# Editing a nanobody against an archaeal NusA-like factor

A phenylalanine sits on a helix near the start of the target, the NusA-like transcription termination signal-binding factor of a Candidatus Woesearchaeota archaeon. The binder is a 113-residue nanobody. All structures and binding outcomes here come from computation rather than measurement.

Target: MVIKLNADTIFQMRLFRDITYVSCTDCFQVNNTLIFVTKKGDVGKAIGPQGRNIKTLRDKTNKNIKILEQSADCCSLIKNYLFPIKPKNCELVDQDGRQTAQIEFNSSRERRYLLDNQQRGLKELKEIVARYYSAVKDIRIL

Starting nanobody: DVQLVESGGGLVQPGGSLRLSCAASESSFSKYVMAWYRQGPGEQRELVAVIDTKGEAYYADSVKGRFTISRDNAKNMVYLLMSNLRPEDTAVYYCNRYNGKPWGQGTQVTVSS

Predicted structure:
Amino acid sequence: MVIKLNADTIFQMRLFRDITYVSCTDCFQVNNTLIFVTKKGDVGKAIGPQGRNIKTLRDKTNKNIKILEQSADCCSLIKNYLFPIKPKNCELVDQDGRQTAQIEFNSSRERRYLLDNQQRGLKELKEIVARYYSAVKDIRIL
Amino acid sequence: DVQLVESGGGLVQPGGSLRLSCAASESSFSKYVMAWYRQGPGEQRELVAVIDTKGEAYYADSVKGRFTISRDNAKNMVYLLMSNLRPEDTAVYYCNRYNGKPWGQGTQVTVSS
């Protein structure tokens, strides 16, 4: 996928590289969260020790920051989004061409990550999934 | 909670030049990414230019090659030099931290046809 570059996106990708020493493959915003996507294996380096790089990115962009690993499929993307929370299960259910991602957590406390604040996390995740997996029409938490 | 005062706007003929100034009150100014935005009549505010903490500049396609953003960290100032102005550059121009709030009053630039 070829990223359409404007001044905002060019600056954000450059800033990311300067701070993390990692190049991102995609950069976009969902509400007040700026999302950077890295190649597989680079996410830890990008985050930095104790999240130092995320803190610096937040300070310089005045946005919440989420760094995601590039994913081969929808459930891998969801698992990357949820890190360090590891869901009990994530399955893609296909019924008549309509796909739903189903997430099962190990505890109700972990579910709060997506459900708190009027489902802000779930809404954010749905937008991210829709960017990459248009066949997925819904995300449900079991 | 940076206080920002924009100035230097005015009426100018097409093809003309204008330099906008932005005075910031924050003592840690050099640590901020700074930006100029503009808002035309009935339009949403749009990003025009960004200058990072190293002084590197980034521009919207519509102004690239005509506008120059710069900063003076010793004086807590950000500037926007606008050249070859066009009627579509008519707007209220605002200075702020990149993605920052609150907004100042802005400075009106009017390019008469």

Numbering runs sequentially along each chain, without an antibody scheme. Edits always belong to the nanobody, and each mutant is compared with the parent, the best design so far. The first parent has no reliably predicted position on the target.

## Mutant 1

How does E56D/Y58L/G100L, spanning the binding loops CDR2 and CDR3, compare with the parent?

Prediction: It ranks worse and is set aside. Neither design docks convincingly, so contacts cannot explain the difference.

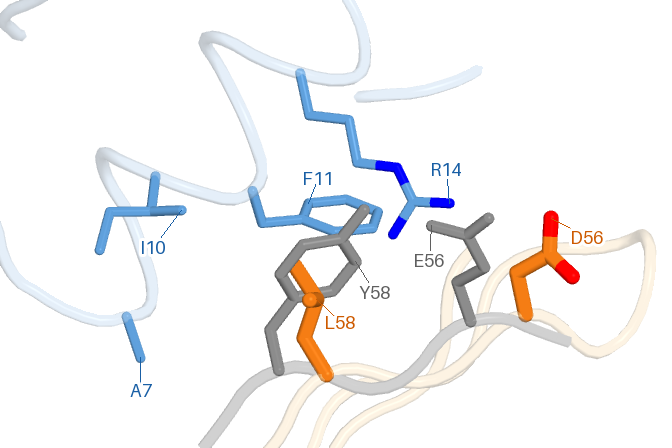
Y58L and E56D near target A7, I10, F11 and R14, with old side chains gray, new ones orange and target residues blue. Here and below, any dashes link polar atoms that lie close in one sampled model; only those that persist from model to model count as bonds in the text.

## Mutant 2

What does T53Y do in CDR2?

Prediction: The mutant ranks far better and becomes the parent. A well-defined complex appears, with Y53 against target L15 and K60. The ring probably reaches nonpolar surface, including the lysine's carbon chain, that threonine is too short to cover.

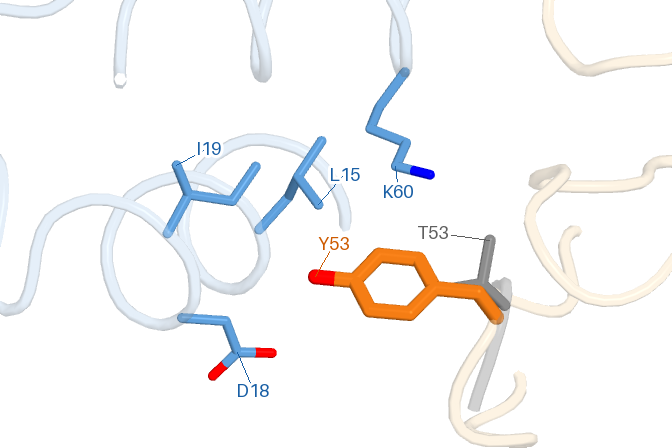
T53Y with target L15, D18, I19 and K60.

## Mutant 3

What follows from V33L, which adds one carbon in CDR1?

Prediction: Predicted affinity decreases sharply. V33 rests against target F11 and K60, whereas the leucine mutant has no dependable pose. The space may be too tight for a longer side chain.

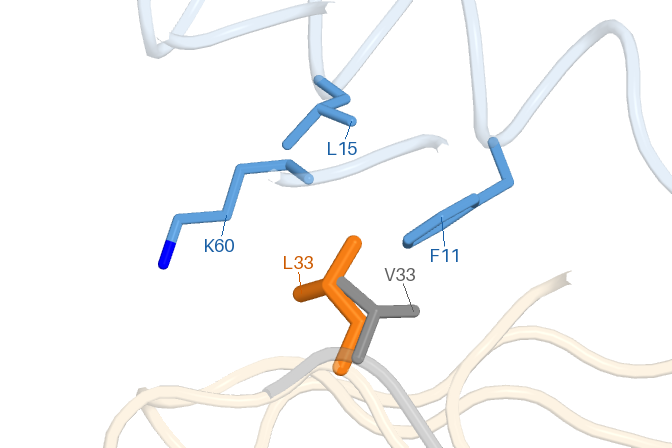
V33L with target F11, L15 and K60.

## Mutant 4

How does K31R/Y53V/Y98W, with an edit in each CDR, fare?

Prediction: It is predicted to bind far worse, and the docking becomes uncertain. In the parent, K31's backbone hydrogen-bonds to target K60, Y53 lies against target L15 and K60, and Y98 hydrogen-bonds to target D8 and Q12. Replacing either tyrosine could be costly, but the edits cannot be separated.

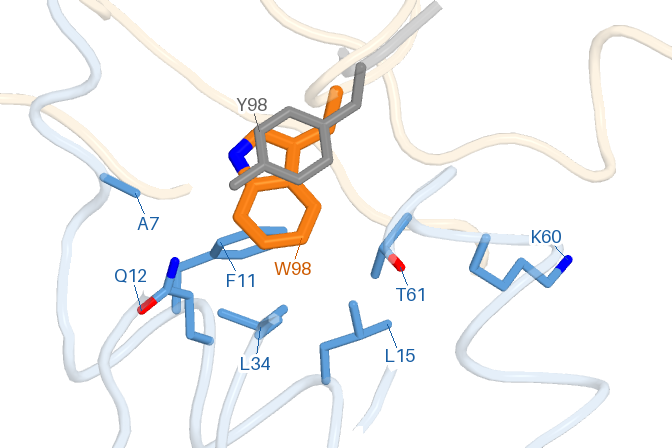
Y98W amid target F11, Q12, L15 and T61.

## Mutant 5

What is the effect of K31D/V50Y/Y59M in CDR1 and CDR2?

Prediction: The combination is expected to hurt badly, leaving no clear binding mode. In the parent, K31 bonds through its backbone, V50 touches target F11, and Y59 only grazes target A7. Crowding by tyrosine at 50 is one possible cause.

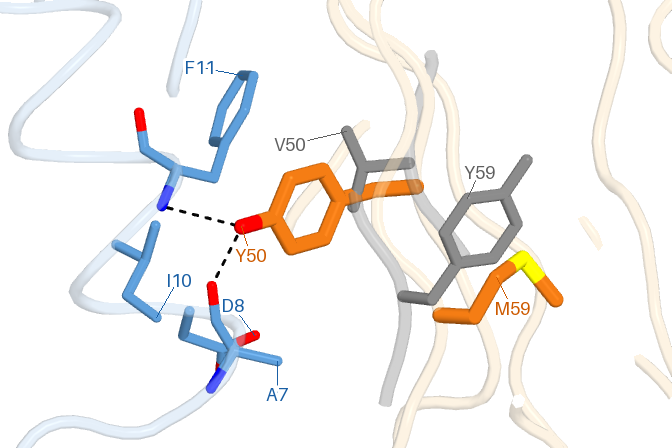
V50Y and Y59M near target A7, D8, I10 and F11.

## Mutant 6

What happens with Y98S alone in CDR3?

Prediction: The mutant ranks far worse and lacks a reliable pose. Y98 hydrogen-bonds to target D8 and Q12, nestles against target D8, F11 and T61, and bonds through its backbone to target N62. Serine keeps a hydroxyl but presumably lacks the reach and surface for this job.

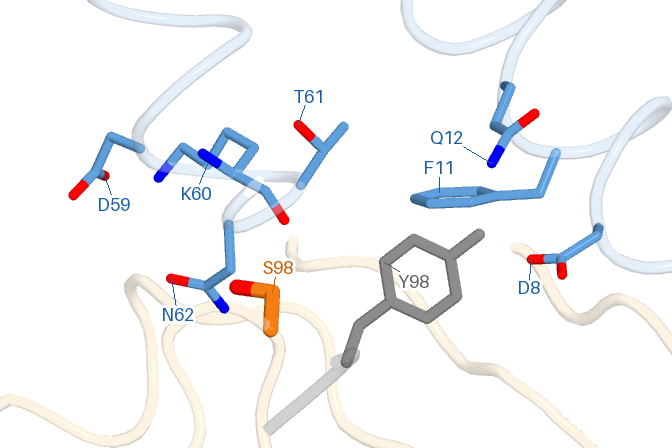
Y98S overlaid on the parent's pose, with target D8, F11, Q12 and N62.

## Mutant 7

How does Y58V in CDR2 affect the design?

Prediction: Predicted affinity increases, and the edit is kept. Tyrosine contacts target I10, F11 and R14; valine contacts target A7, I10 and F11. Nanobody L47 now meets target A7 and nanobody D52 meets target F11, though Y98 leaves target T61. The smaller side chain may let the helix settle closer.

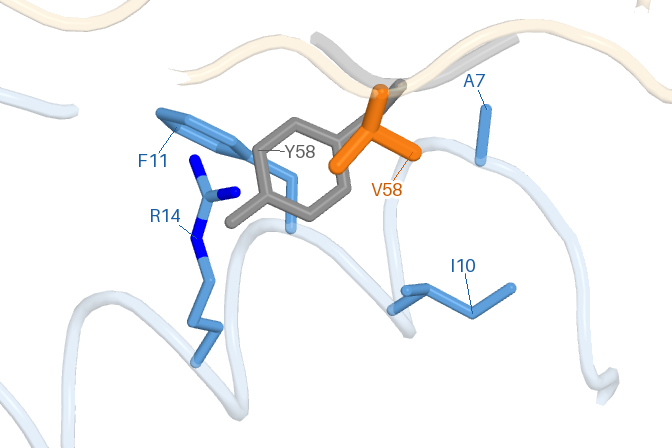
Y58V with target A7, I10, F11 and R14.

## Mutant 8

What does N99F do in CDR3?

Prediction: It is expected to hurt greatly, and the complex is no longer well defined. N99 hydrogen-bonds to the backbone of target T61 and leans on target K63. Phenylalanine has no polar group to offer that backbone, a likely part of the cost.

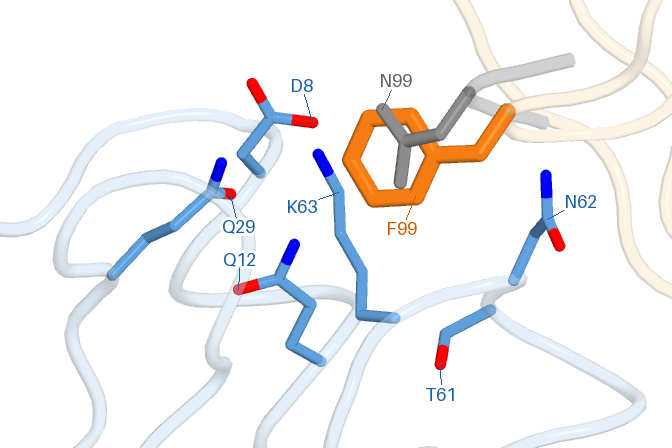
N99F near target Q12, T61, N62 and K63.

## Mutant 9

How does G100M, one position along, fare?

Prediction: It ranks about the same, so the parent stays. Glycine only brushes target N62, while methionine lies against it. Added contact with this polar loop residue seems to be worth little.

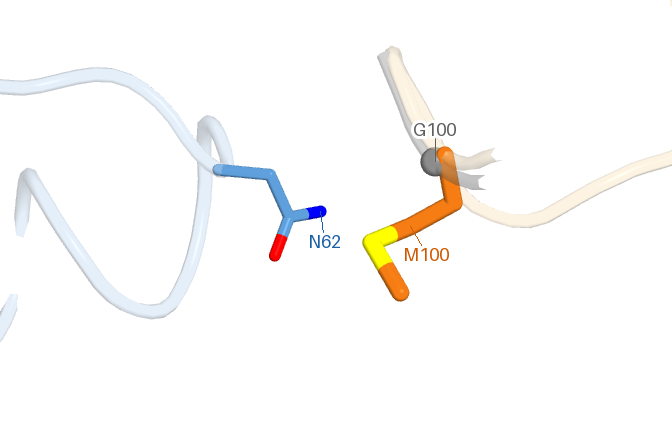
G100M beside target N62.

## Mutant 10

What follows from D52S/E56M/G100M in CDR2 and CDR3?

Prediction: This mutant is predicted to bind better, and all three edits carry forward. S52 keeps the contact with target F11 while removing a negative charge close to target D18. E56 has no steady partner, but M56 spreads over target F11, R14 and L15. M100 again meets target N62.

Since G100M alone makes little difference, the gain probably comes from relieved repulsion, new nonpolar contact, or both.

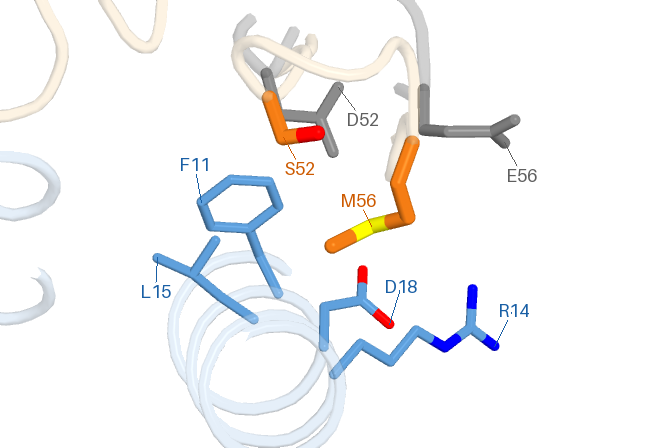
E56M and D52S with target F11, R14, L15 and D18.

## Mutant 11

What is the effect of S52L in CDR2?

Prediction: Predicted affinity decreases steeply. S52 fits against target F11, but with leucine no trustworthy pose emerges. A nonpolar side chain suits an aromatic neighbour in principle, yet this one probably lacks room.

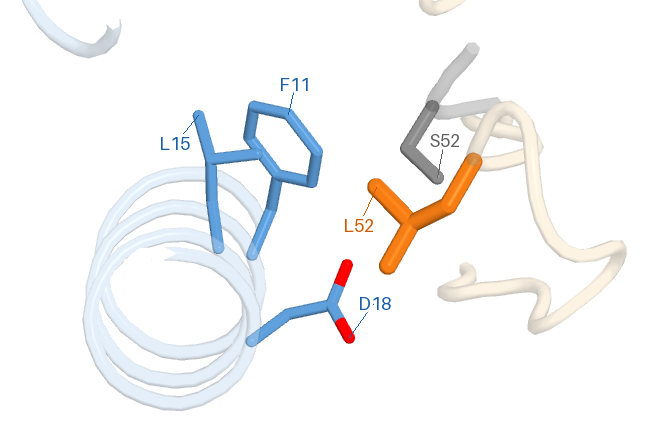
S52L with target F11, L15 and D18.

## Mutant 12

What happens with V33N in CDR1?

Prediction: The mutant ranks worse. N33 still touches target F11 and trades valine's packing on target K60 for a hydrogen bond to its backbone, while nanobody N99 loses target K63. Together with V33L, this suggests a spot that prefers a side chain both compact and nonpolar.

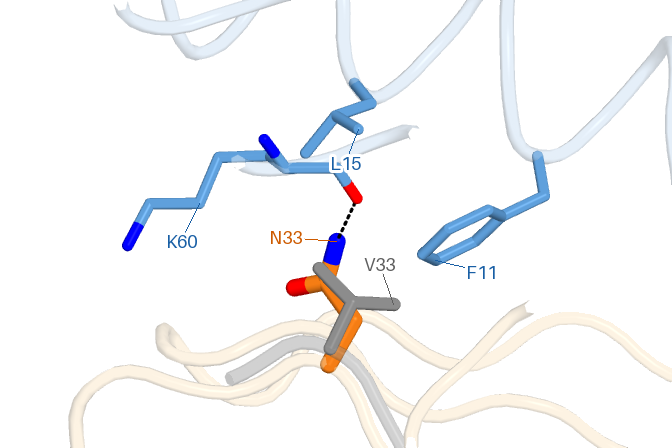
V33N with target F11, L15 and K60.

## Mutant 13

How does S52D/Y53T/V58D, all in CDR2, compare with the parent?

Prediction: It is predicted to bind much worse. D52 restores the like charge near target D18, and T53 hardly reaches target K60. D58 forms a salt bridge with target R14 but gives up valine's contacts with target A7 and I10.

Elsewhere, nanobody M56 loses target F11 and R14, and K31 loses its backbone bond. The salt bridge, a new backbone bond from nanobody A57 to target R14, and Y98's return to target T61 apparently cannot compensate.

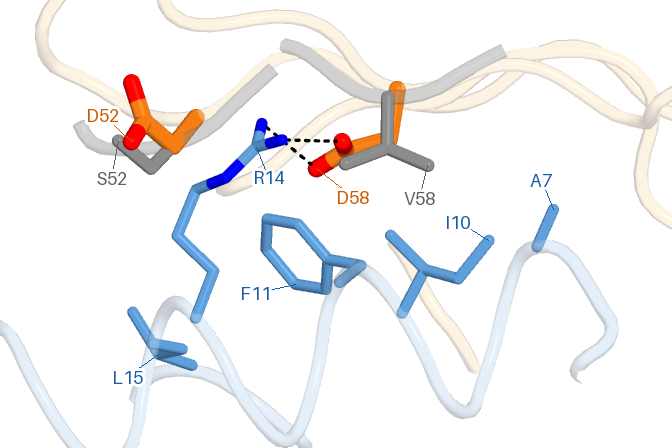
V58D and S52D with target A7, I10, F11 and R14.

## Mutant 14

What does K31S/I51D/Y53V do in CDR1 and CDR2?

Prediction: It ranks far worse, although Y98 regains target T61. S31 preserves the backbone bond to target K60, but V53 only skims that lysine, and D51 loses isoleucine's faint contact with target F11. Position 51 usually faces a nanobody's core, so a charge there may also strain the fold.

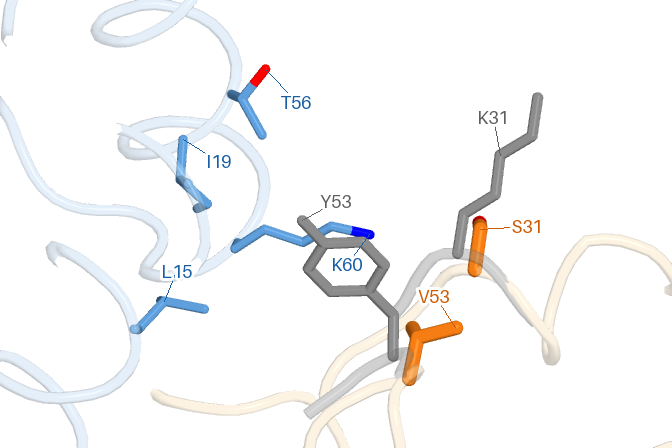
Y53V and K31S with target L15, I19, T56 and K60.

## Mutant 15

How does N99W in CDR3 fare?

Prediction: It is expected to hurt. Tryptophan touches target Q12, T61 and K63 but drops asparagine's hydrogen bond to the target backbone. Nanobody Y98 and M100 also lose their hold on target N62. As with N99F, a ring seems a poor substitute for the amide, though the contacts leave unexplained why the larger ring costs less.

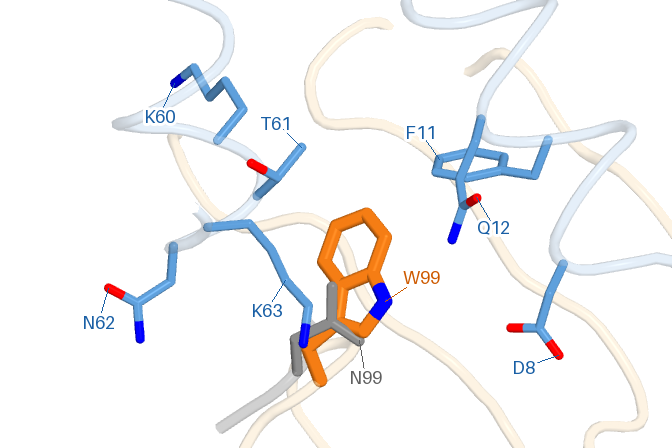
N99W with target Q12, T61, N62 and K63.

## Mutant 16

What follows from Y53L in CDR2?

Prediction: Predicted affinity decreases. Both side chains rest on target K60, so the contacts alone do not account for it. A flat ring may cover the lysine more fully, consistent with the marginal contact made by threonine and valine.

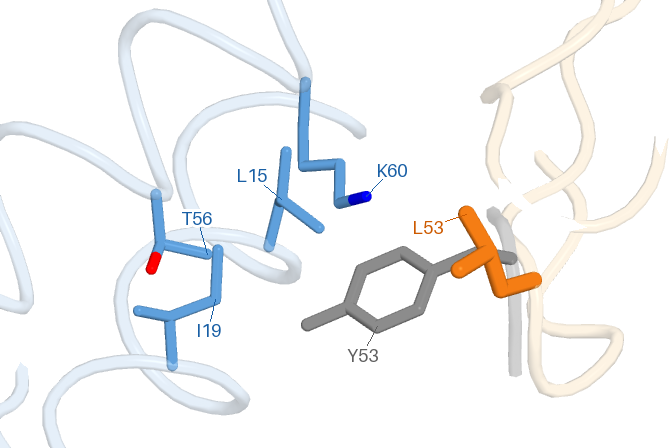
Y53L with target L15, I19, T56 and K60.

## Mutant 17

What is the effect of S52T, one extra methyl group in CDR2?

Prediction: The mutant is predicted to bind worse. T52 still meets target F11, but nanobody M56 loses target L15. The methyl may nudge the loop, which fits the tight space suggested by S52L.

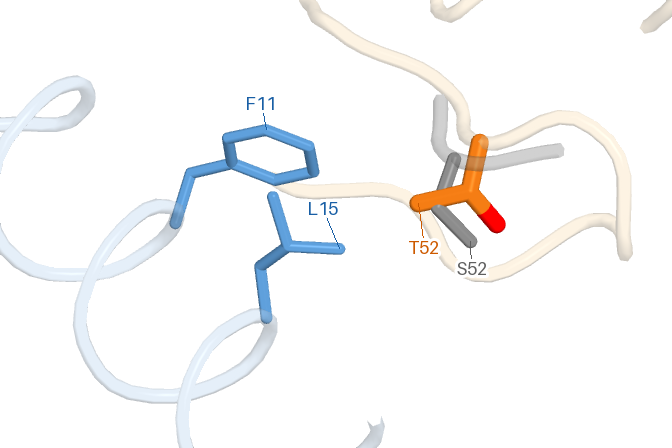
S52T with target F11 and L15.

## Mutant 18

What happens with I51P/S52N/Y98M in CDR2 and CDR3?

Prediction: It ranks far worse, with no credible docking. Proline may distort the strand where I51 grazes target F11, asparagine enlarges the side chain beside that ring, and methionine cannot replace Y98's hydrogen bonds to target D8 and Q12. Any of these could contribute.

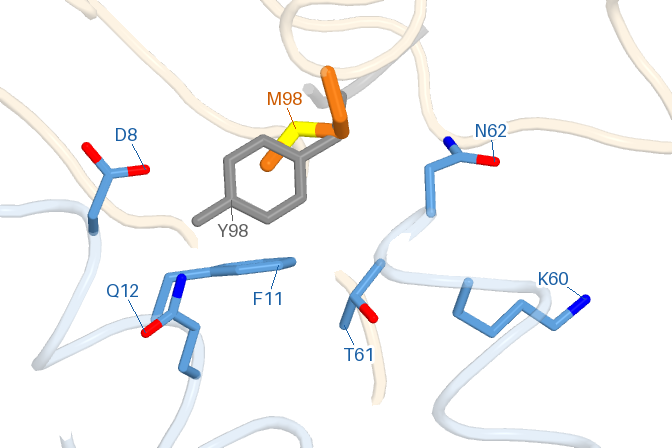
Y98M overlaid on the parent's pose, with target D8, F11, Q12 and N62.

## The best design

Mutant 10, carrying D52S/T53Y/E56M/Y58V/G100M, is the best overall. It ranks far better than the start, and its interface is predicted with confidence.

Final nanobody: DVQLVESGGGLVQPGGSLRLSCAASESSFSKYVMAWYRQGPGEQRELVAVISYKGMAVYADSVKGRFTISRDNAKNMVYLLMSNLRPEDTAVYYCNRYNMKPWGQGTQVTVSS

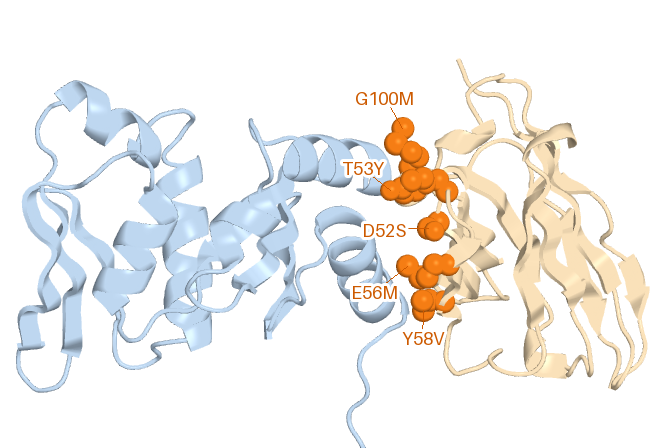
The whole final complex, with the target pale blue, the nanobody pale orange and side chains that differ from the start as orange spheres.

## What this target wants

The predictions favor a close, mostly nonpolar fit around target F11, supplied by nanobody V33, V50, S52, M56, V58 and Y98. They prefer compact valines at 33 and 58 and a small, uncharged residue at 52. Methionine at 56 extends the patch to target R14 and L15, although its benefit is not tested alone, and framework L47 covers target A7 and D8.

Two tyrosines are favored: Y53 to lie along target K60, and Y98 to pair ring packing with hydrogen bonds to target D8 and Q12. The target's T61–K63 stretch suits polar partners, with nanobody N99 bonding to the backbone of T61 and nanobody R97 to N62. Position 31 contributes through its backbone, and position 100 accepts glycine or methionine.

The predictions argue against extra bulk at 33 or 52, smaller replacements for either tyrosine, aromatic rings at 99 and, more tentatively, negative charge near target D18. A new hydrogen bond or salt bridge is not expected to help here when it comes at the expense of nonpolar packing.